Side-chain swaps in a minibinder against a GIY-YIG nuclease family protein

The target, a GIY-YIG nuclease family protein from Bacillaceae, or possibly one domain of it: MDKQQLKRDYKQTHTLMGVYTITNLVNSKMYVGSSMDLAKIINRHQFELKFKTHFNKDLQKEWDLYGKDNFSFQILEKIKPEEEIVLDYNDLNKYTNRIRDLEEKWHEALRADDKYVVKI

The starting binder, a minibinder of 91 residues: MEEYKKKAFQQVIDQLKKMLNNDEYEILKESEAAIYFSIGGFEFNAIIDGDIIHLFLDDNEYLLDFDKDDGEAEFEEDSKEELKQFLEENQ

Folding the sequences together gives this model.
Amino acid sequence: MDKQQLKRDYKQTHTLMGVYTITNLVNSKMYVGSSMDLAKIINRHQFELKFKTHFNKDLQKEWDLYGKDNFSFQILEKIKPEEEIVLDYNDLNKYTNRIRDLEEKWHEALRADDKYVVKI
Amino acid sequence: MEEYKKKAFQQVIDQLKKMLNNDEYEILKESEAAIYFSIGGFEFNAIIDGDIIHLFLDDNEYLLDFDKDDGEAEFEEDSKEELKQFLEENQ
Repeated sequence: MDKQQLKRDYKQTHTLMGVYTITNLVNSKMYVGSSMDLAKIINRHQFELKFKTHFNKDLQKEWDLYGKDNFSFQILEKIKPEEEIVLDYNDLNKYTNRIRDLEEKWHEALRADDKYVVKI
Repeated sequence: MEEYKKKAFQQVIDQLKKMLNNDEYEILKESEAAIYFSIGGFEFNAIIDGDIIHLFLDDNEYLLDFDKDDGEAEFEEDSKEELKQFLEENQ
């Protein structure tokens, strides 16, 4: 196993997948999303919002208006890969579908709980 | 946007065009230190922060070293290899 393969194995083994929210604490509006790498996507959102190039225009506008201290990032549910040595890219694609389904379930559950929630 | 940042962002785009073998791109959004753009069906957000350009694609982050005195931008070695592999696997 070459060094590049070992790096990919290590990253995949320690990566947490799942569903997260960004909540505007001023108006209780929740933005729900999912990711194959929760830490990286949250870092990306924070960078994009700070530098004003976030793709979600509503979130960017609220971030600029209320400021970062009025937003909460929360992980709703994590999925750990069942196999610690997932080496095949096709195996990772099955988790993509699971995470999208999990995001939709959380979106529906939050709406059923009368939360103001939109997709990110 | 300052000229040295425009030069740096064009170098990022030019290197990505070569990696993707695609001459077409579209700027989707800009700010004083960032551009959000698409090439070949991939959407990138490139952000200058200090001596680093942070290039975001999906759930991944890639880094370029940036010299604001001459606007030169160069991929960190590990980022270049990882990005090439990601693009090959997702084209």

The target site comprises the helical residues K40, R44, F47, E48 and F51, the loop from K52 to F55, and the strand residue S35. The binder meets it with four strands and their adjoining loops. All structures and binding effects described here are computed, not measured. Each trial makes one or more swaps in the binder and is compared with the parent sequence, meaning the best design so far.

1. Incorporating D49I + F56D is predicted to reduce affinity sharply. In the parent, binder D49 on strand 3 rests against target F51, and binder F56 on strand 4 against target R44 and F47. The variant has no reliable pose. Trading an aromatic ring for a short, charged group plausibly costs packing, but either swap could be responsible.

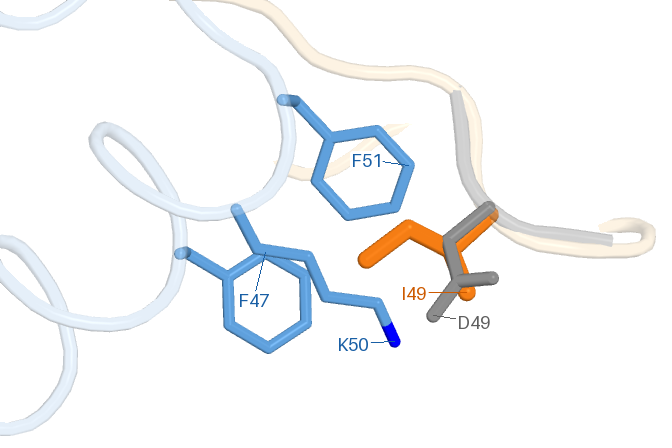
D49I laid onto the parent's pose near target F47, K50 and F51, with the old side chain gray, the new one orange and target residues blue. Here and below, any dashes link polar atoms that lie close in one sampled model; the text follows the consensus of the predictions, so the two can differ.

2. The I35T + L57G variant's predicted engagement with the target fades greatly. Binder I35 on strand 2 and L57 on strand 4 only graze target T53 and R44, respectively, yet the variant cannot be placed with confidence. Such light contacts explain little; losing two hydrophobic side chains may instead destabilize the binder's fold.

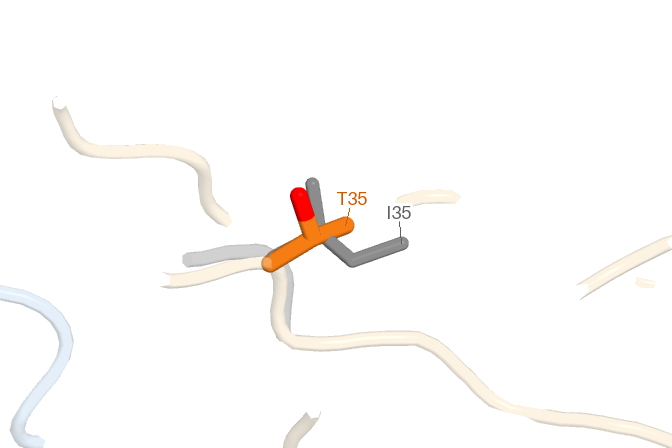
I35T laid onto the parent's pose, with no target residue close enough to draw.

3. Variant N45H + F56M is predicted to be strongly affinity-lowering. Binder N45, on strand 3, hydrogen-bonds to target E48 and to both the side chain and backbone of T53. Histidine may not reproduce the amide's geometry, while methionine lacks the flat ring of F56. No dependable pose emerges, and the effects cannot be separated.

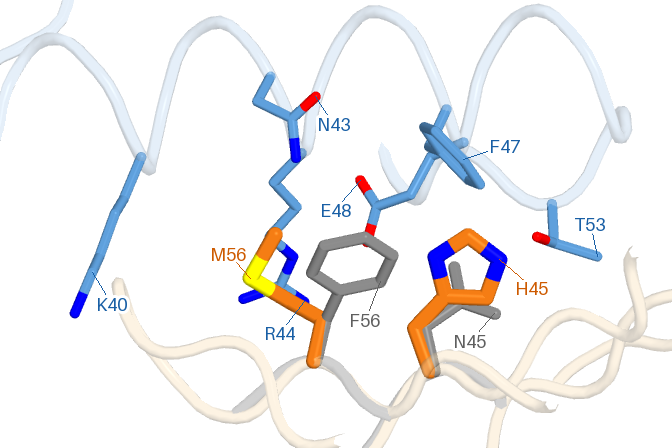
N45H + F56M laid onto the parent's pose near target R44, F47, E48 and T53.

4. After H54A, the binder is expected to hold the target far more loosely than the parent does. Binder H54, on strand 4, lies against target F47, and alanine leaves the binding mode uncertain. This lone swap shows that the position matters to the prediction, probably because a methyl group cannot cover F47 as a ring does.

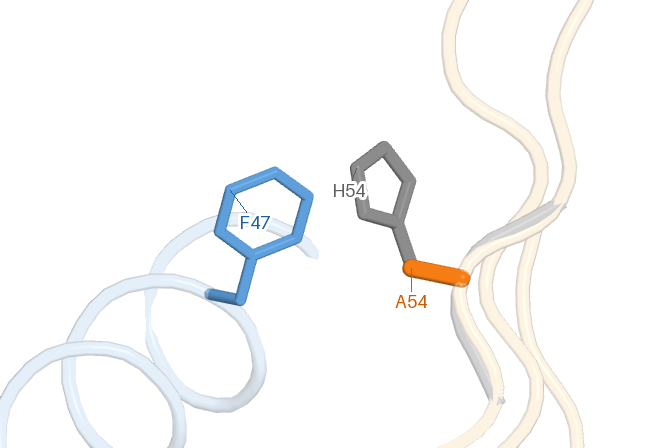
H54A laid onto the parent's pose beside target F47.

5. Incorporating E81R + N90S is predicted to leave affinity about the same. Both positions lie in binder helix 2. Position 81 makes no lasting target contact with either charge, and serine at 90 gives up only a glancing touch on target Y89. The parent is retained.

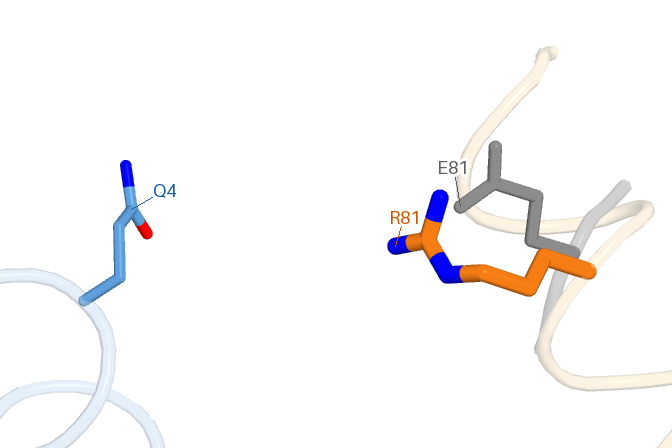
E81R with target Q4.

6. The Y36W + E82F variant's engagement likely weakens greatly, according to the prediction. Binder Y36, on strand 2, leans on target F55, whereas binder E82 in helix 2 has no persistent target contact. The variant finds no convincing pose. Tryptophan may be too broad for the space, although an effect of F82 on the helix is also possible.

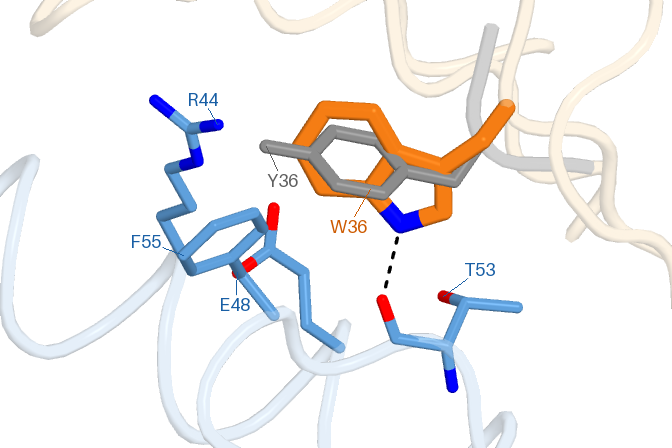
Y36W among target R44, E48, T53 and F55.

7. Variant N45M + D59E is computed to be strongly affinity-lowering. Methionine cannot replace the hydrogen bonds from binder N45 to target E48 and T53. Glutamate lengthens binder D59, a loop residue bonded to target S35 and the backbone of M36. Without a trustworthy pose, this trial alone cannot assign the loss.

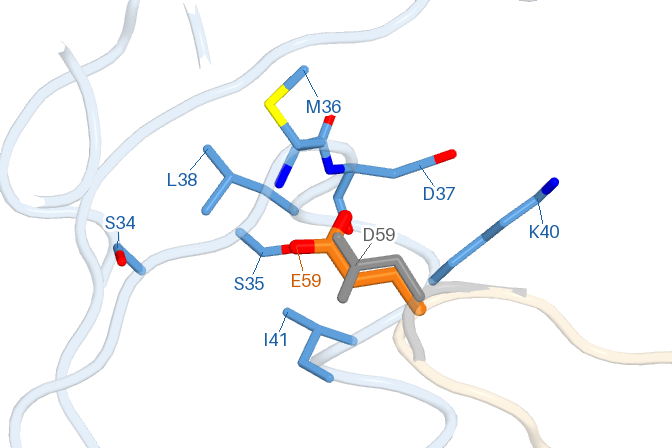
D59E laid onto the parent's pose near target S35, M36, D37, K40 and I41.

8. After I48Q + D59E, the binder is predicted to hold the target more tightly than the parent does. Position 48, on binder strand 3, only brushes target F51 before and after. Binder E59 keeps the bonds to target S35 and M36 and now also reaches D37, K40 and I41. Its extra length is a plausible source of the gain, though neither swap is isolated. Tolerance of E59 here also points to N45M as the likelier problem in trial 7. This variant becomes the parent sequence.

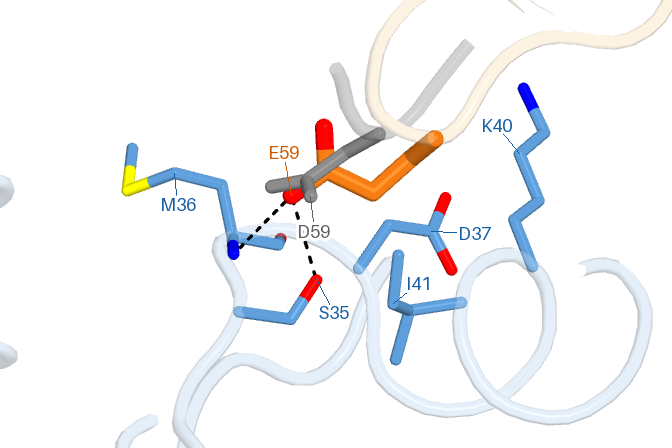
D59E among target S35, M36, D37, K40 and I41.

9. Incorporating D58G is not expected to alter affinity appreciably. This binder loop residue hydrogen-bonds to target R44 through its backbone, which glycine still supplies, so the side chain appears dispensable. Elsewhere, binder D78 gains a salt bridge to target K7, and binder E59 loses its packing against target K40. The swap is not carried forward.

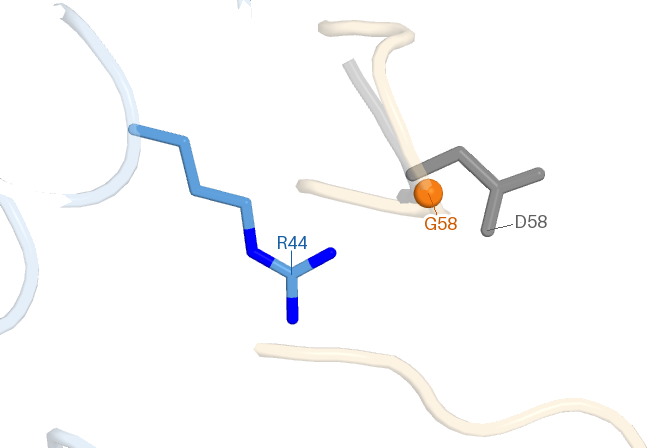
D58G beside target R44.

10. The S31L + E59K variant's modelled engagement falls steeply. Binder S31, in a loop, bonds to the backbone of target F51 and touches K52; leucine has no hydroxyl to offer. Lysine at binder position 59 reverses the charge beside target K40. Either change could explain why no pose is well supported.

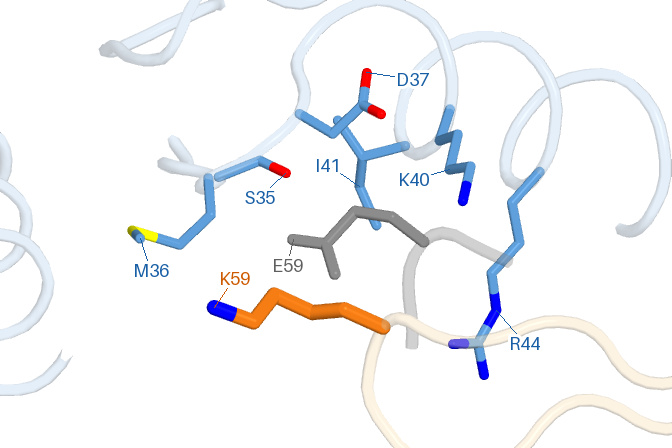
E59K near target S35, M36, D37, K40, I41 and R44.

11. Variant K29H + D49W is predicted to be strongly affinity-lowering. Binder K29, on strand 1, contacts target T53 and bonds to the backbone of target H54, which a shorter histidine may not reach. Tryptophan at binder position 49 may crowd target F51. Both explanations are tentative, since the variant's placement is unresolved.

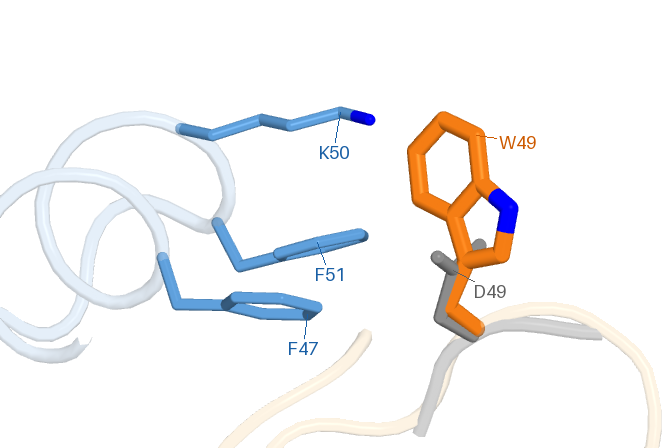
D49W laid onto the parent's pose near target F47, K50 and F51.

12. After Y36R, the binder is expected to grip the target more tightly than the parent does. Arginine preserves the tyrosine's contact with target F55 and adds a salt bridge to target E48 and a hydrogen bond to the T53 backbone. These apparently outweigh the losses: binder K29 and E59 release the backbones of target H54 and M36, and binder N45 stops packing against E48. Binder A33 also settles against target F51. The variant becomes the parent sequence.

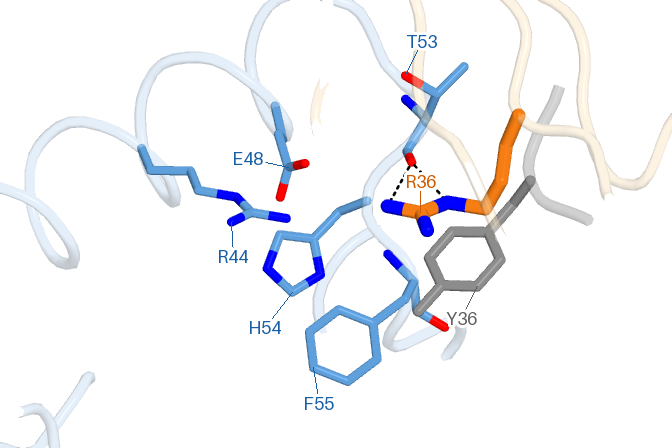
Y36R among target R44, E48, T53, H54 and F55.

13. Incorporating A33K is predicted to reduce affinity greatly. This binder loop position still touches target F51, and binder K29 and N45 even recover the contacts lost in trial 12. However, binder R36 now sits close to the like-charged target R44. That repulsion, or a long charged chain where a methyl group sufficed, may contribute, but the contacts do not fully explain so large a drop.

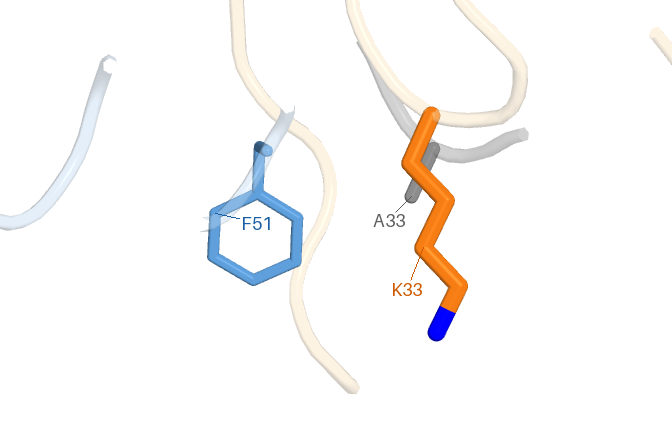
A33K beside target F51.

14. The R36T + E89F variant's predicted engagement fades markedly. Threonine barely reaches target T53 and loses the arginine's links to E48 and F55. The pose shifts, and binder S31 and A33 let go of target F51. New contacts fail to compensate: binder F89, in helix 2, meets target N90, binder I47 meets T53, and binder E59 regains M36 and I41. Losing arginine is the likelier cause, though it is not isolated.

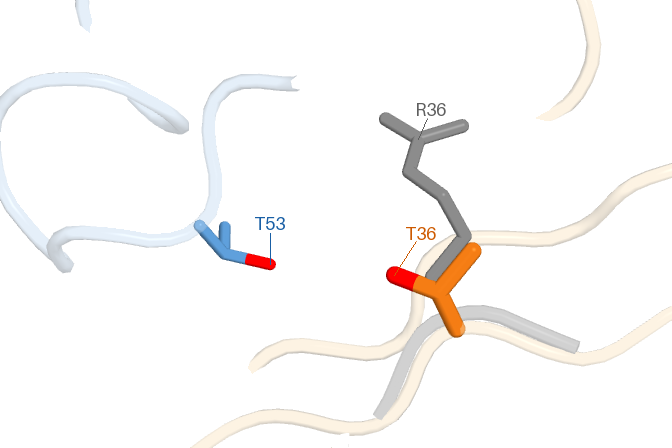
R36T near target T53, with the old binder laid onto the new pose.

15. Variant A34Y + H54R is computed to be strongly affinity-lowering. Binder A34, on strand 2, fits against target T53, where tyrosine may lack room. Arginine at binder position 54 replaces the compact ring beside target F47 with a long, charged chain. No credible pose remains to distinguish the two effects.

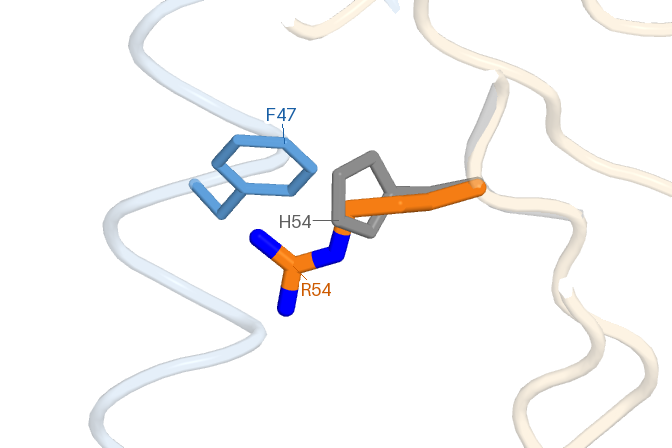
H54R laid onto the parent's pose beside target F47.

16. After R36I, the binder is predicted to hold the target far more loosely than the parent does. Isoleucine can form neither the salt bridge to target E48 nor a side-chain bond to T53, and the pose becomes unreliable. Since tyrosine also supports a pose without that salt bridge, a short, branched side chain probably suffers from poor reach toward target F55 as well.

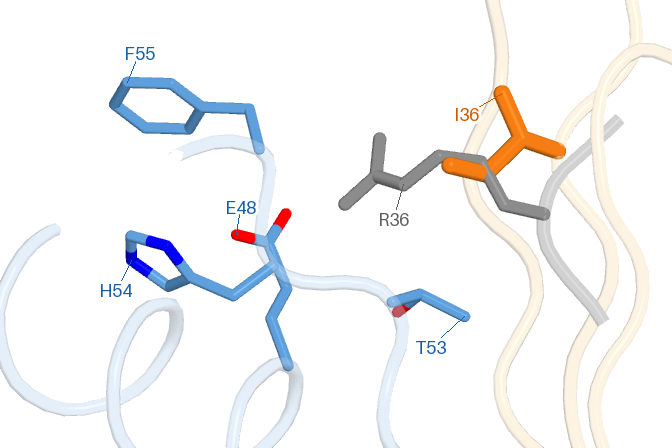
R36I near target E48, T53, H54 and F55.

17. Incorporating K29V + K84E is predicted to boost affinity. Valine keeps the contact that binder K29 makes with target T53, and position 84 in binder helix 2 has no steady partner either way. The contacts do not explain the gain. Valine's preference for strands could help, as could a more negative binder facing a site with several basic residues. Both swaps enter the parent sequence.

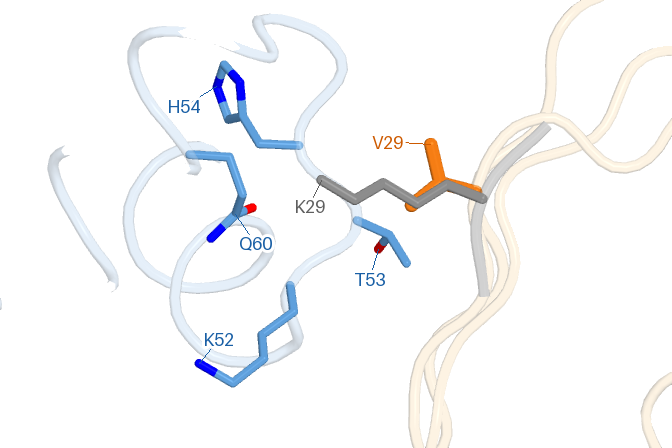
K29V near target K52, T53, H54 and Q60.

18. The A33P + I47L variant's computed engagement drops sharply. Binder I47, on strand 3, nestles among target F47, E48 and F51, and binder A33 also touches F51. Leucine moves the side chain's branch point, while proline constrains the loop. Either could spoil the fit, and no clear binding mode is found.

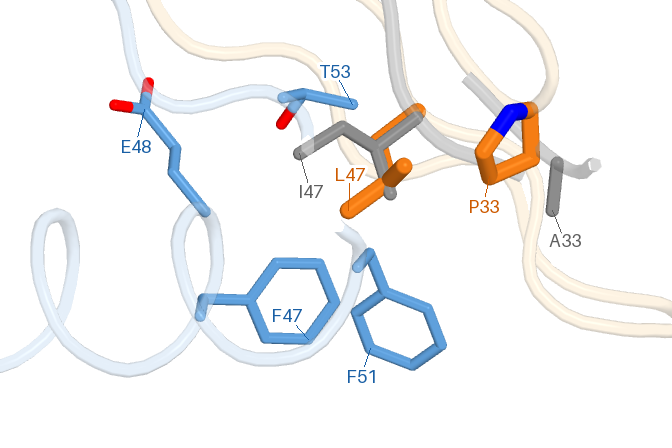
A33P + I47L near target F47, E48, F51 and T53.

19. Variant F56D is predicted to be affinity-lowering. Aspartate stays against target R44 and forms a salt bridge with it, but loses F47 and approaches the like-charged E48. Binder D58 also loses its backbone bond to R44. Gains by binder S31 at target K52, and by binder E59 at target S35 and I41, do not compensate, suggesting that the ring is worth more than the ion pair. The milder loss than in trial 1 hints that D49I contributed there, although the parents differ.

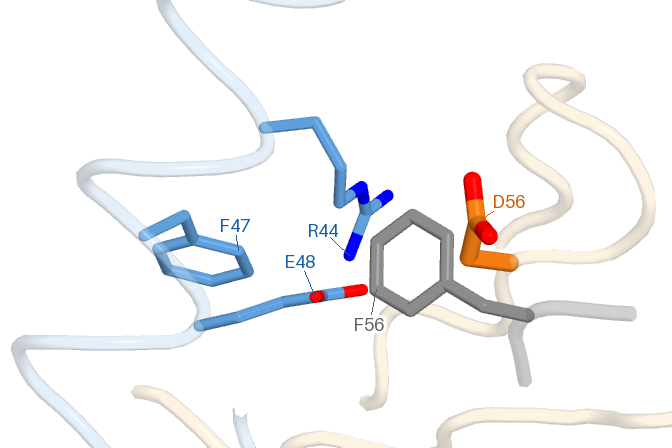
F56D among target R44, F47 and E48.

The best design comes from trial 17 and carries K29V + Y36R + I48Q + D59E + K84E. It has a confidently modelled interface and is predicted to bind far better than the starting binder.

Its sequence: MEEYKKKAFQQVIDQLKKMLNNDEYEILVESEAAIRFSIGGFEFNAIQDGDIIHLFLDENEYLLDFDKDDGEAEFEEDSKEELEQFLEENQ

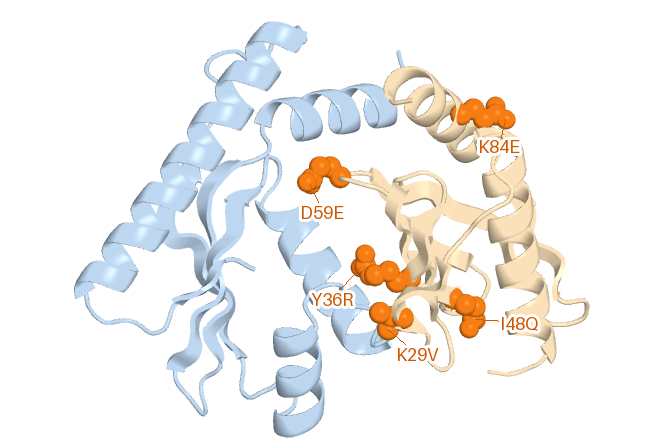
The final complex, with the target pale blue, the binder pale orange and side chains that differ from the start as orange spheres.

The predictions favor close coverage of target F47 and F51, supplied by binder A33, I47, D49, H54 and F56. Single swaps support a small side chain at 33 and rings at 54 and 56. Evidence for keeping I47 and D49 comes only from paired swaps.

Around target E48 and the T53 to F55 loop, they favor long, positively charged arginine at binder position 36. The amide of N45, the hydroxyl of S31 and compact V29 and A34 complete this region, although none is tested alone. At the other edge, binder D58 and E59 bond through their backbones to target R44 and K40. Glycine is tolerated at 58, and glutamate appears suitable at 59.

The changes to avoid, on these predictions, are short branched residues at 36, lysine at 33, and removal of the rings facing target F47. Paired swaps also counsel caution about adding bulk at 34 or 49, reversing the charge at 59, replacing N45, or stripping the hydrophobic side chains from 35 and 57.